The target is a flavin reductase-like domain-containing protein from Flavobacteriaceae, with this sequence: MCITQEQFKEGMQQLAAAVTIIATAHNGQRSGLTATAVCSVSDSPPTLLVCVNKNAFAHDQILAAKRFSVNVLSKRQVEVSNAFAGRYEDPSEKFKTGDWQDNAQGIPVLQGALVQWSCALTQVVEQGSHSVFFGQVEAVAMADDAPLLYGQKSYKTLSAL

The starting binder is a nanobody, numbered sequentially along its chain: QVQLQESGGGLVQAGGSLRLSCAASERIFNNNPMGWFRQGPGKEREFAAAIRGRTGSTYYADSVKGRFTISRDNDKNTVYLQMNSLKPDDTAVYYCAAITQILVDARGITPSVDYWGQGTQVTVSS

This is the structural model for those sequences.
Amino acid sequence: MCITQEQFKEGMQQLAAAVTIIATAHNGQRSGLTATAVCSVSDSPPTLLVCVNKNAFAHDQILAAKRFSVNVLSKRQVEVSNAFAGRYEDPSEKFKTGDWQDNAQGIPVLQGALVQWSCALTQVVEQGSHSVFFGQVEAVAMADDAPLLYGQKSYKTLSAL
Amino acid sequence: QVQLQESGGGLVQAGGSLRLSCAASERIFNNNPMGWFRQGPGKEREFAAAIRGRTGSTYYADSVKGRFTISRDNDKNTVYLQMNSLKPDDTAVYYCAAITQILVDARGITPSVDYWGQGTQVTVSS
């Protein structure tokens, strides 16, 4: 006995989450996607996870590269969120939106992002339509801005209570 | 015109204390992590301390950790560097900086600087 997909999605809409871009590069080709399924795993060693649809072009590129970045968007980066949520024939076309530079390992990171995590892939677990990618964090860059959130079918940001 | 204005430098005896101030425009102060760098005689400019505006999180170079404290006063748009237990090696021009991002990796802490102040001299006598 399970809830329907529609009931599940309705419940998930109430879970406001930071909007991120997961990005990688392999053989000179950049790829990435907009994602909210990002979670802290451990601080010893520093580890996060991301959940990526197996059908996303970036999924197999992350496996091949063994590295990826997680770019937490600021409230000023809605256009980047929208660009990376789309599908394109050329995956690198998304990178015309936003100011992308390579980190020390050749993985694109987003300038102006609230946080950039640079990760080495350590484990992959498949679950249904998605893979869970565990990334050990090798570098973090932080800016001073408000986050972009998504919840209840629209973009949000933080305000003080 | 956008400006960072340092003050509080001067001559101090080894073991003494000094507090630097950096007044910033409201725009810079509200949109940037703020920090202090220093350049000693014959040395490259090096990171000393930084503070994020939204969280108040602080970052220190190993050479000053435990002796220097960075803080901010949001009402005055001012960042302070409290320098205690000063050594002759702390002699330098101290620069206030508006930071775009603070990178932390295996090499340490590497802030990216958007705007520099003009600097204030600190001289620590033996």
């Amino acid at each position: 006995m399970c809830i329907t997909q529609e009931q599940f999605k309705e419940g998930m809409q109430q879970l406001a989450a930071a909007v991120t871009i997961i990005a990688t590069a392999h053989n000179g080709q950049r790829s990435g996607l907009t994602a909210t399924a990002v979670c802290s795993v451990s601080d010893s060693p520093p580890t996060l996870l991301v959940c990526v649809n197996k059908n996303a072009f970036a999924h197999d590129q992350i496996l091949a590269a063994k590295r990826f970045s997680v770019n937490v968007l600021s409230k000023r980066q809605v256009e980047v969120s929208n660009a990376f949520a789309g599908r394109y024939e050329d995956p690198s076309e998304k990178f015309k939106t936003g100011d992308w530079q390579d980190n020390a390992q050749g993985i694109p990171v987003l300038q102006g992002a609230l946080v950039q995590w640079s990760c080495a892939l350590t484990q992959v677990v498949e679950q249904g339509s998605h893979s869970v990618f565990f990334g050990q964090v090798e570098a973090v860059a932080m800016a001073d801005d408000a986050p972009l959130l998504y919840g209840q079918k629209s973009y949000k940001t933080l305000s003080a209570l | 015109q956008v400006q960072l204005q340092e003050s509080g430098g001067g001559l101090v005896q080894a073991g003494g204390s000094l507090r630097l101030s950096c007044a910033a425009s409201e725009r810079i102060f509200n949109n940037n992590p703020m920090g202090w760098f220093r350049q000693g005689p014959g040395k490259e400019r090096e990171f000393a301390a930084a503070i994020r505006g939204r969280t108040g999180s602080t970052y220190y170079a190993d050479s000053v950790k435990g002796r220097f404290t960075i803080s901010r006063d949001n009402d005055k748009n001012t960042v302070y560097l409290q320098m205690n237990s000063l050594k002759p090696d702390d002699t330098a021009v101290y620069y206030c900086a508006a930071i775009t991002q603070i990178l932390v990796d295996a090499r340490g802490i590497t802030p990216s600087v958007d705007y520099w102040g003009q600097g204030t001299q600190v001289t620590v006598s033996s």

The site follows a target strand from Glu138 to Met142 into a loop carrying Ala143 and the acidic Asp144 and Asp145, with Gln116 and Arg76 nearby. The binder's CDR3 pairs with the strand through the backbones of Ile102 and Val104, while Pro33 in CDR1 and residues 52–54 in CDR2 meet the loop. All structures and outcomes here are computational predictions, and none has been measured in an experiment.

The first candidate, G53H with I102A, is strongly disfavored by the calculation. In the starting design, the backbones of Gly53 and Ile102 hydrogen-bond to the target's Asp144 and Met142, respectively. The variant cannot be placed reliably, so there are no new contacts to explain the result. The starting design remains the current lead.

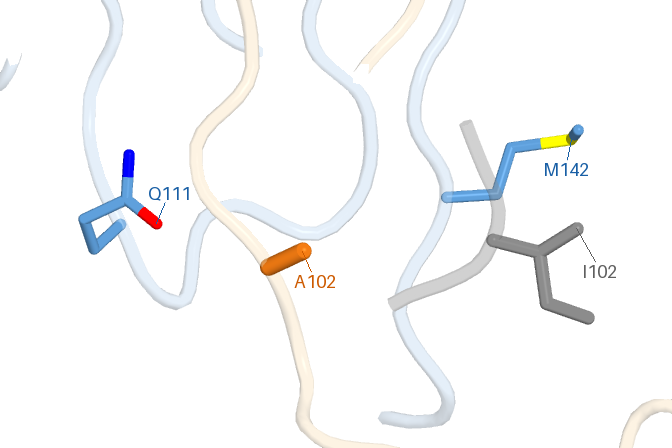
I102A, laid onto the starting pose near Gln111 and Met142, with the old side chain gray, the new one orange and target residues blue. Dashes in these pictures mark polar contacts in a single prediction; the discussion ignores those that don't recur across predictions.

R52F with A106K is predicted to strengthen binding greatly. Arg52 packs on the target's Met142 and hydrogen-bonds to the Ala143 backbone; Phe52 gives up that bond but lies across Met142, Ala143 and Asp144. The binder's Arg54 trades its bond to the Asp145 backbone for one to the Asp144 backbone and now forms salt bridges with both aspartates. Lys106, like the alanine it replaces, only grazes the target's Glu138. Broader packing and better charge pairing are plausible causes, though neither substitution is tested alone. Both carry forward into the current lead.

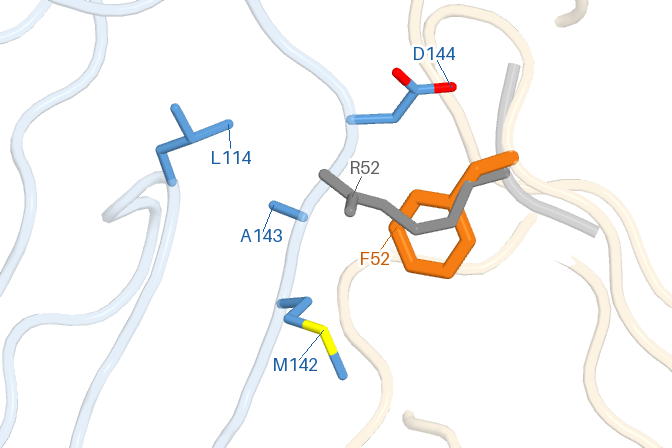
R52F beside the target's Met142, Ala143 and Asp144.

Adding P33L and V104I is expected to enhance affinity. Leu33 keeps proline's contact with the target's Asp144 and also reaches Ala143. Ile104 preserves the backbone bond to the target's Val140, and the binder's Ile102 now packs against Met142. The pair may give a snugger nonpolar fit, and both join the current lead.

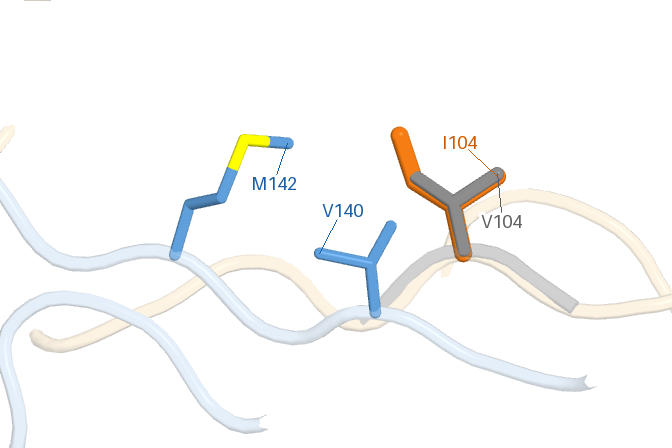
V104I near the target's Val140 and Met142.

F52Y with I104W is predicted to diminish binding sharply. Tyr52 replaces packing on the target's Ala143 with a hydrogen bond to its backbone. Trp104 adds packing on Val140 and Met142, but the binder's Ile102 loses its own against Met142. The larger side chains may disturb the fit despite their new contacts.

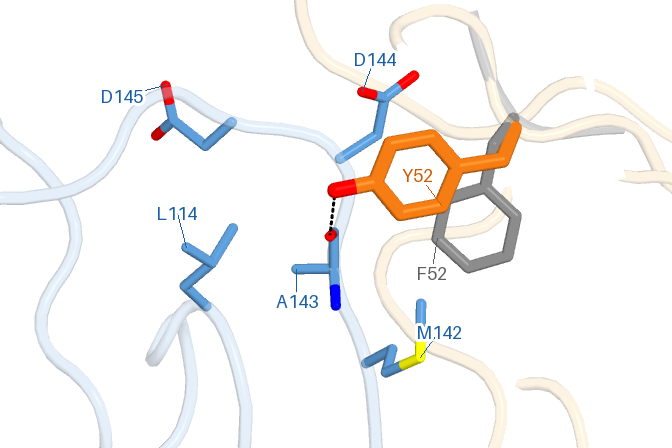
F52Y beside the target's Met142, Ala143 and Asp144.

The combination of L33F and G53D is expected to hurt. Phe33 lacks leucine's contact with the target's Ala143, and Asp53 keeps its backbone bond but brings a negative charge close to Asp144, which may repel it. The binder also loses Arg54's bond to the Asp144 backbone and Ile102's packing on Met142.

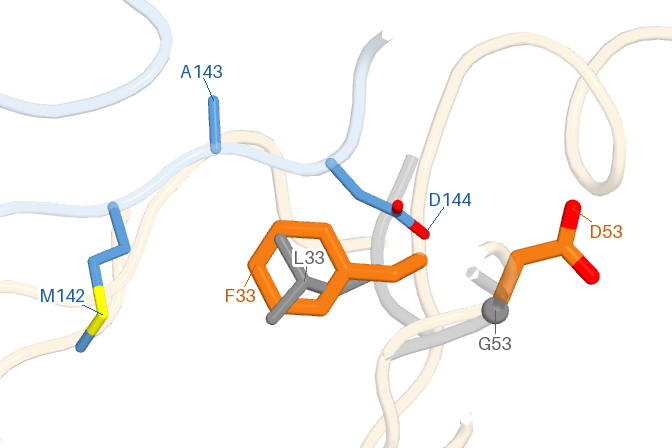
L33F and G53D near the target's Met142, Ala143 and Asp144.

F52K with K106S is predicted to weaken binding. Of the target residues that phenylalanine covers, Lys52 retains only Asp144, while position 106 stays marginal to the interface. The binder's Tyr59 takes up packing on Met142 as Ile102 lets go. A flexible, charged chain is probably a poor substitute for a flat ring here.

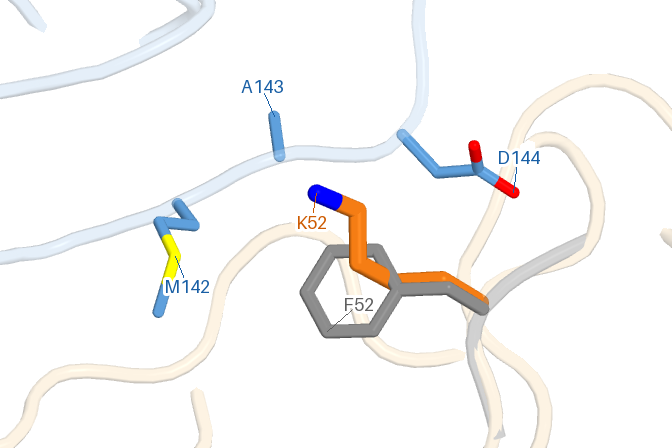
F52K near the target's Met142, Ala143 and Asp144.

The calculation heavily disfavors G53Y with I102Q. Both positions keep their backbone hydrogen bonds, but polar Gln102 does not pack on the target's Met142 as isoleucine does, although the binder's Tyr59 gains contact there. The binder's Gln101 also loses its bond to Gln116. Intact backbone pairing seems insufficient when the surrounding side chains fit less well.

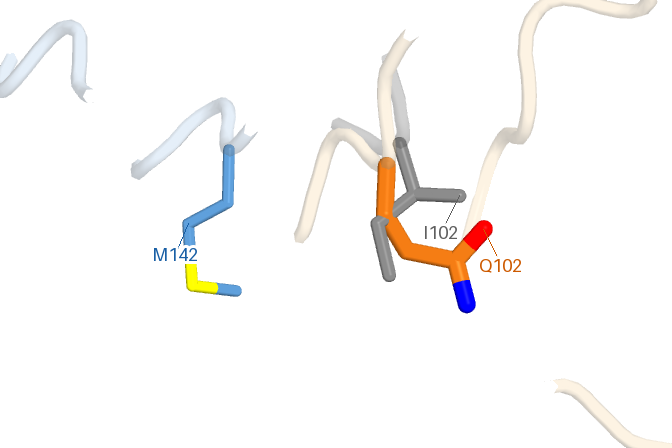
I102Q beside the target's Met142.

Pairing F52K with D105N is expected to reduce affinity. Asn105 rests on the target's Ala139 just as aspartate does. Lys52 reaches Met142 this time but still misses Ala143, and Tyr59 again replaces Ile102 against Met142. The binder's Arg54 also comes close to the target's Arg76, a possible repulsion. The similar result with different partners casts suspicion on Lys52.

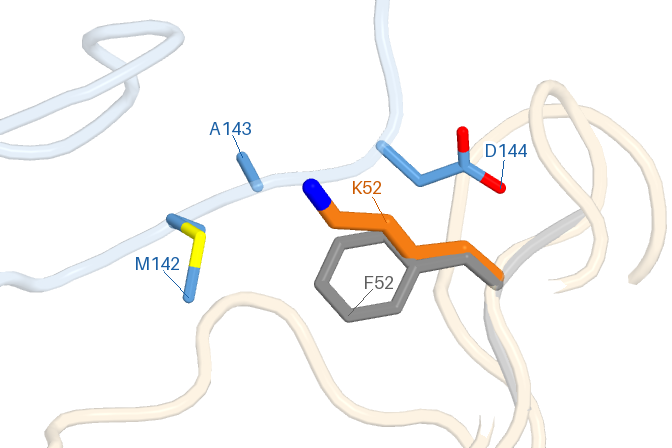
F52K, from the candidate with D105N, near the target's Met142, Ala143 and Asp144.

L33K with K106L is predicted to weaken binding severely. No dependable pose emerges, so the cause is uncertain. Leu33 packs on the target's Ala143 and Asp144 while Lys106 hardly meets the target, which suggests, without proving, that the charge at 33 is the greater disturbance.

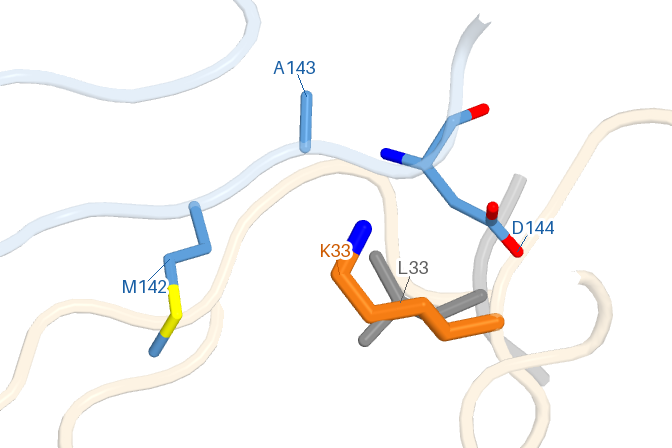
L33K near the target's Met142, Ala143 and Asp144.

For F52Y with R54D, the calculation is strongly unfavorable. Tyr52 again bonds to the target's Ala143 backbone, but both it and Ile102 lose packing on Met142. Asp54 forfeits arginine's salt bridges, hydrogen bonds and packing at Asp144 and Asp145, and sits near the like charge of Asp144. Turning attraction into repulsion probably accounts for part of the loss.

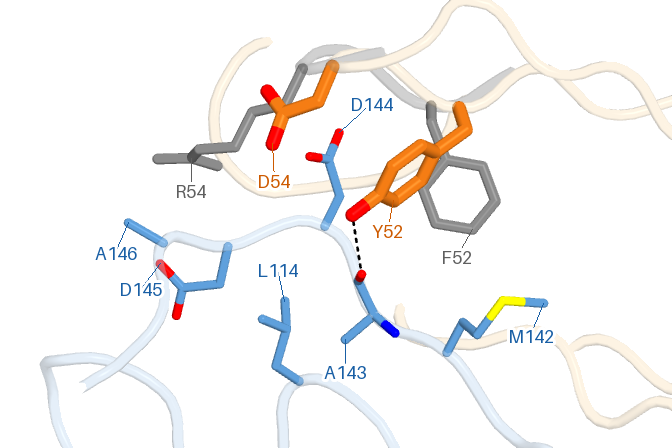
R54D and F52Y along the target's Met142 to Ala146.

G53D with R54I is expected to hurt. Both residues keep their backbone bonds to the target's Asp144, and Ile54 still packs on Asp144 and Asp145, but it cannot form arginine's salt bridges. The binder's Ile104 takes over from Ile102 against Met142. The predicted penalty is milder than in the Asp54 candidate, as might follow from removing a charge rather than reversing it, though the partner substitutions differ.

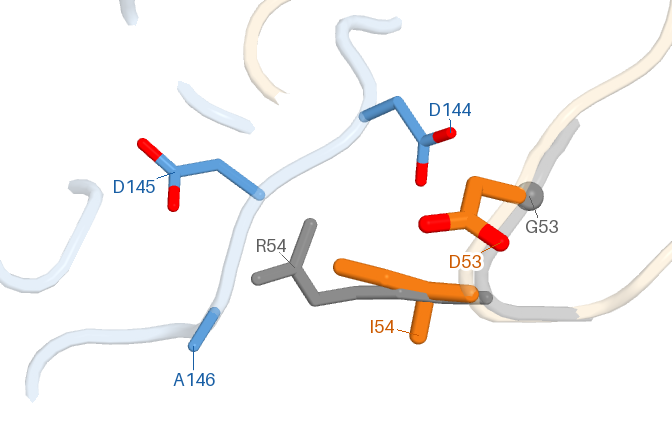
R54I and G53D near the target's Asp144, Asp145 and Ala146.

A candidate carrying L33F and T100L is expected to reduce affinity markedly. Phe33 extends leucine's packing to the target's Met142, while Leu100, like threonine, only brushes Met142 and Ala143. Meanwhile, the binder's Phe52 loses Ala143 and Ile102 loses its packing on Met142. The added bulk may displace neighbors that already fit well.

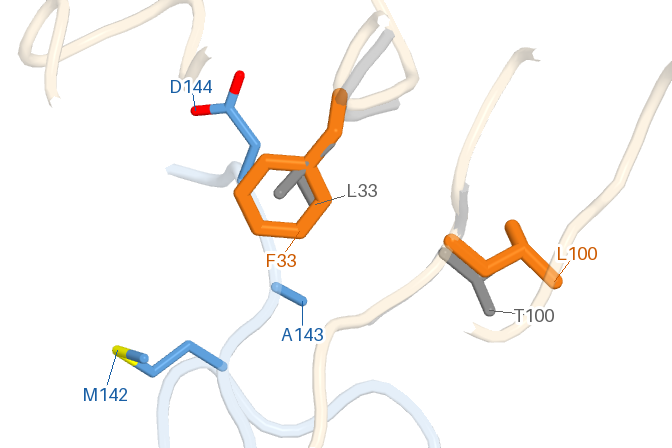
L33F and T100L near the target's Met142, Ala143 and Asp144.

G53V with I104R is predicted to diminish binding greatly. The backbone bonds to the target's Asp144 and Val140 survive, and Arg104 adds packing on Val140, while Ile102 loses its packing on Met142. These modest shifts do not explain so large a drop. Valine may strain a loop that suits glycine, or arginine may be too large and charged for its nonpolar surroundings.

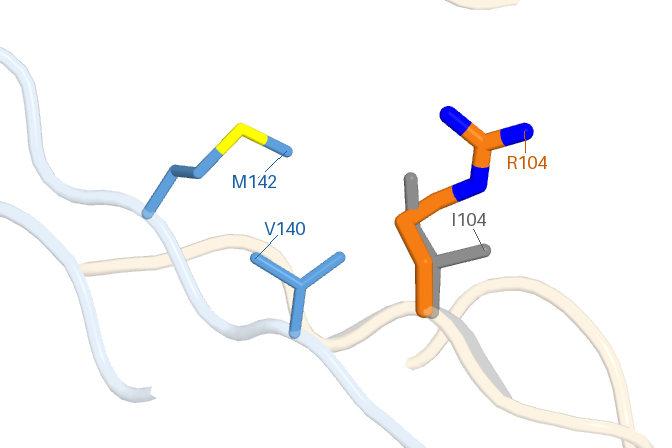
I104R near the target's Val140 and Met142.

L103S with D105S is disfavored by the calculation. Ser105 keeps aspartate's contact with the target's Ala139, but Ser103 only skims Val140 and Ala141, whereas leucine packs on Ala141. Ile102's packing on Met142 goes too. Thinner nonpolar coverage of the strand is a likely cause.

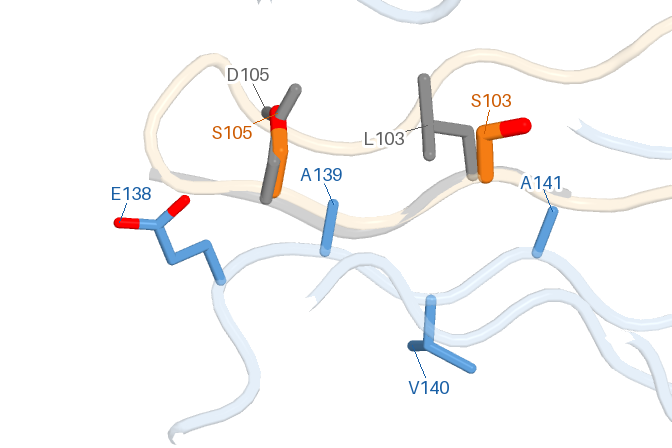
L103S and D105S along the target's Glu138 to Ala141.

F52M with Y59S is predicted to weaken binding. Met52 holds only the target's Asp144, losing Met142 and Ala143, and Ser59 lacks even tyrosine's faint contact with Met142. The binder also loses Arg54's salt bridge to Asp145 and Ile102's packing on Met142. Hydrophobicity alone may not replace the shape of the ring at 52.

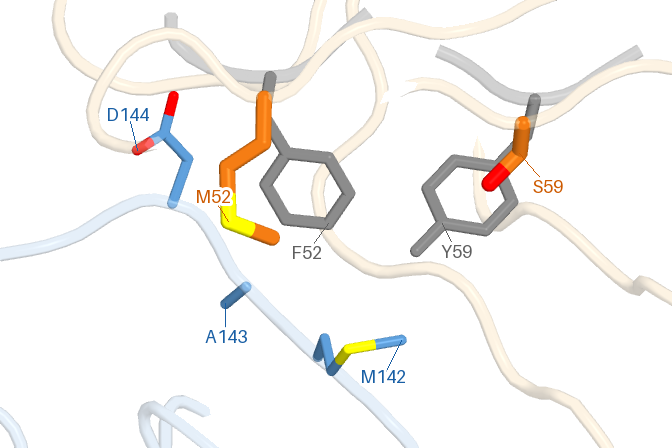
F52M and Y59S near the target's Met142, Ala143 and Asp144.

The best design overall carries P33L, R52F, V104I and A106K, and is predicted to bind far more strongly than the start: QVQLQESGGGLVQAGGSLRLSCAASERIFNNNLMGWFRQGPGKEREFAAAIFGRTGSTYYADSVKGRFTISRDNDKNTVYLQMNSLKPDDTAVYYCAAITQILIDKRGITPSVDYWGQGTQVTVSS

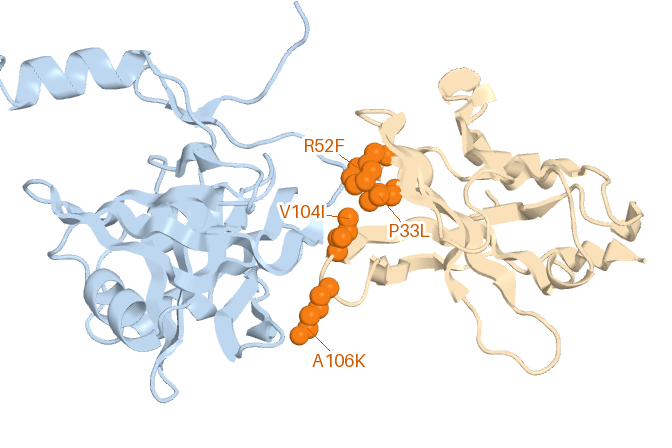
The final complex, with the target pale blue, the binder pale orange and side chains that differ from the start as orange spheres.

Because substitutions come in pairs, preferences at single positions are inferences. Along the target strand, the predictions favor backbone pairing from binder positions 102 and 104 to Met142 and Val140, with medium-sized aliphatic side chains at 102–104. Ile102's packing on Met142 appears especially telling, since it disappears in every disfavored candidate that yields a pose. At the target's Ala143–Asp145 loop, the predictions favor leucine at 33, phenylalanine at 52, glycine at 53 and a positively charged arginine at 54 to meet the aspartates.

Around this core, the binder's Asn31 and Gln101 hydrogen-bond to the target's Arg76 and Gln116, Asp105 rests on Ala139, and position 106 makes little direct contact. The predictions argue against acidic residues facing Asp144, replacing Gly53, lysine at 33 or 52, tyrosine or methionine at 52, small or polar residues at 102 and 103, and extra bulk at 33 or 104, even when it adds contacts.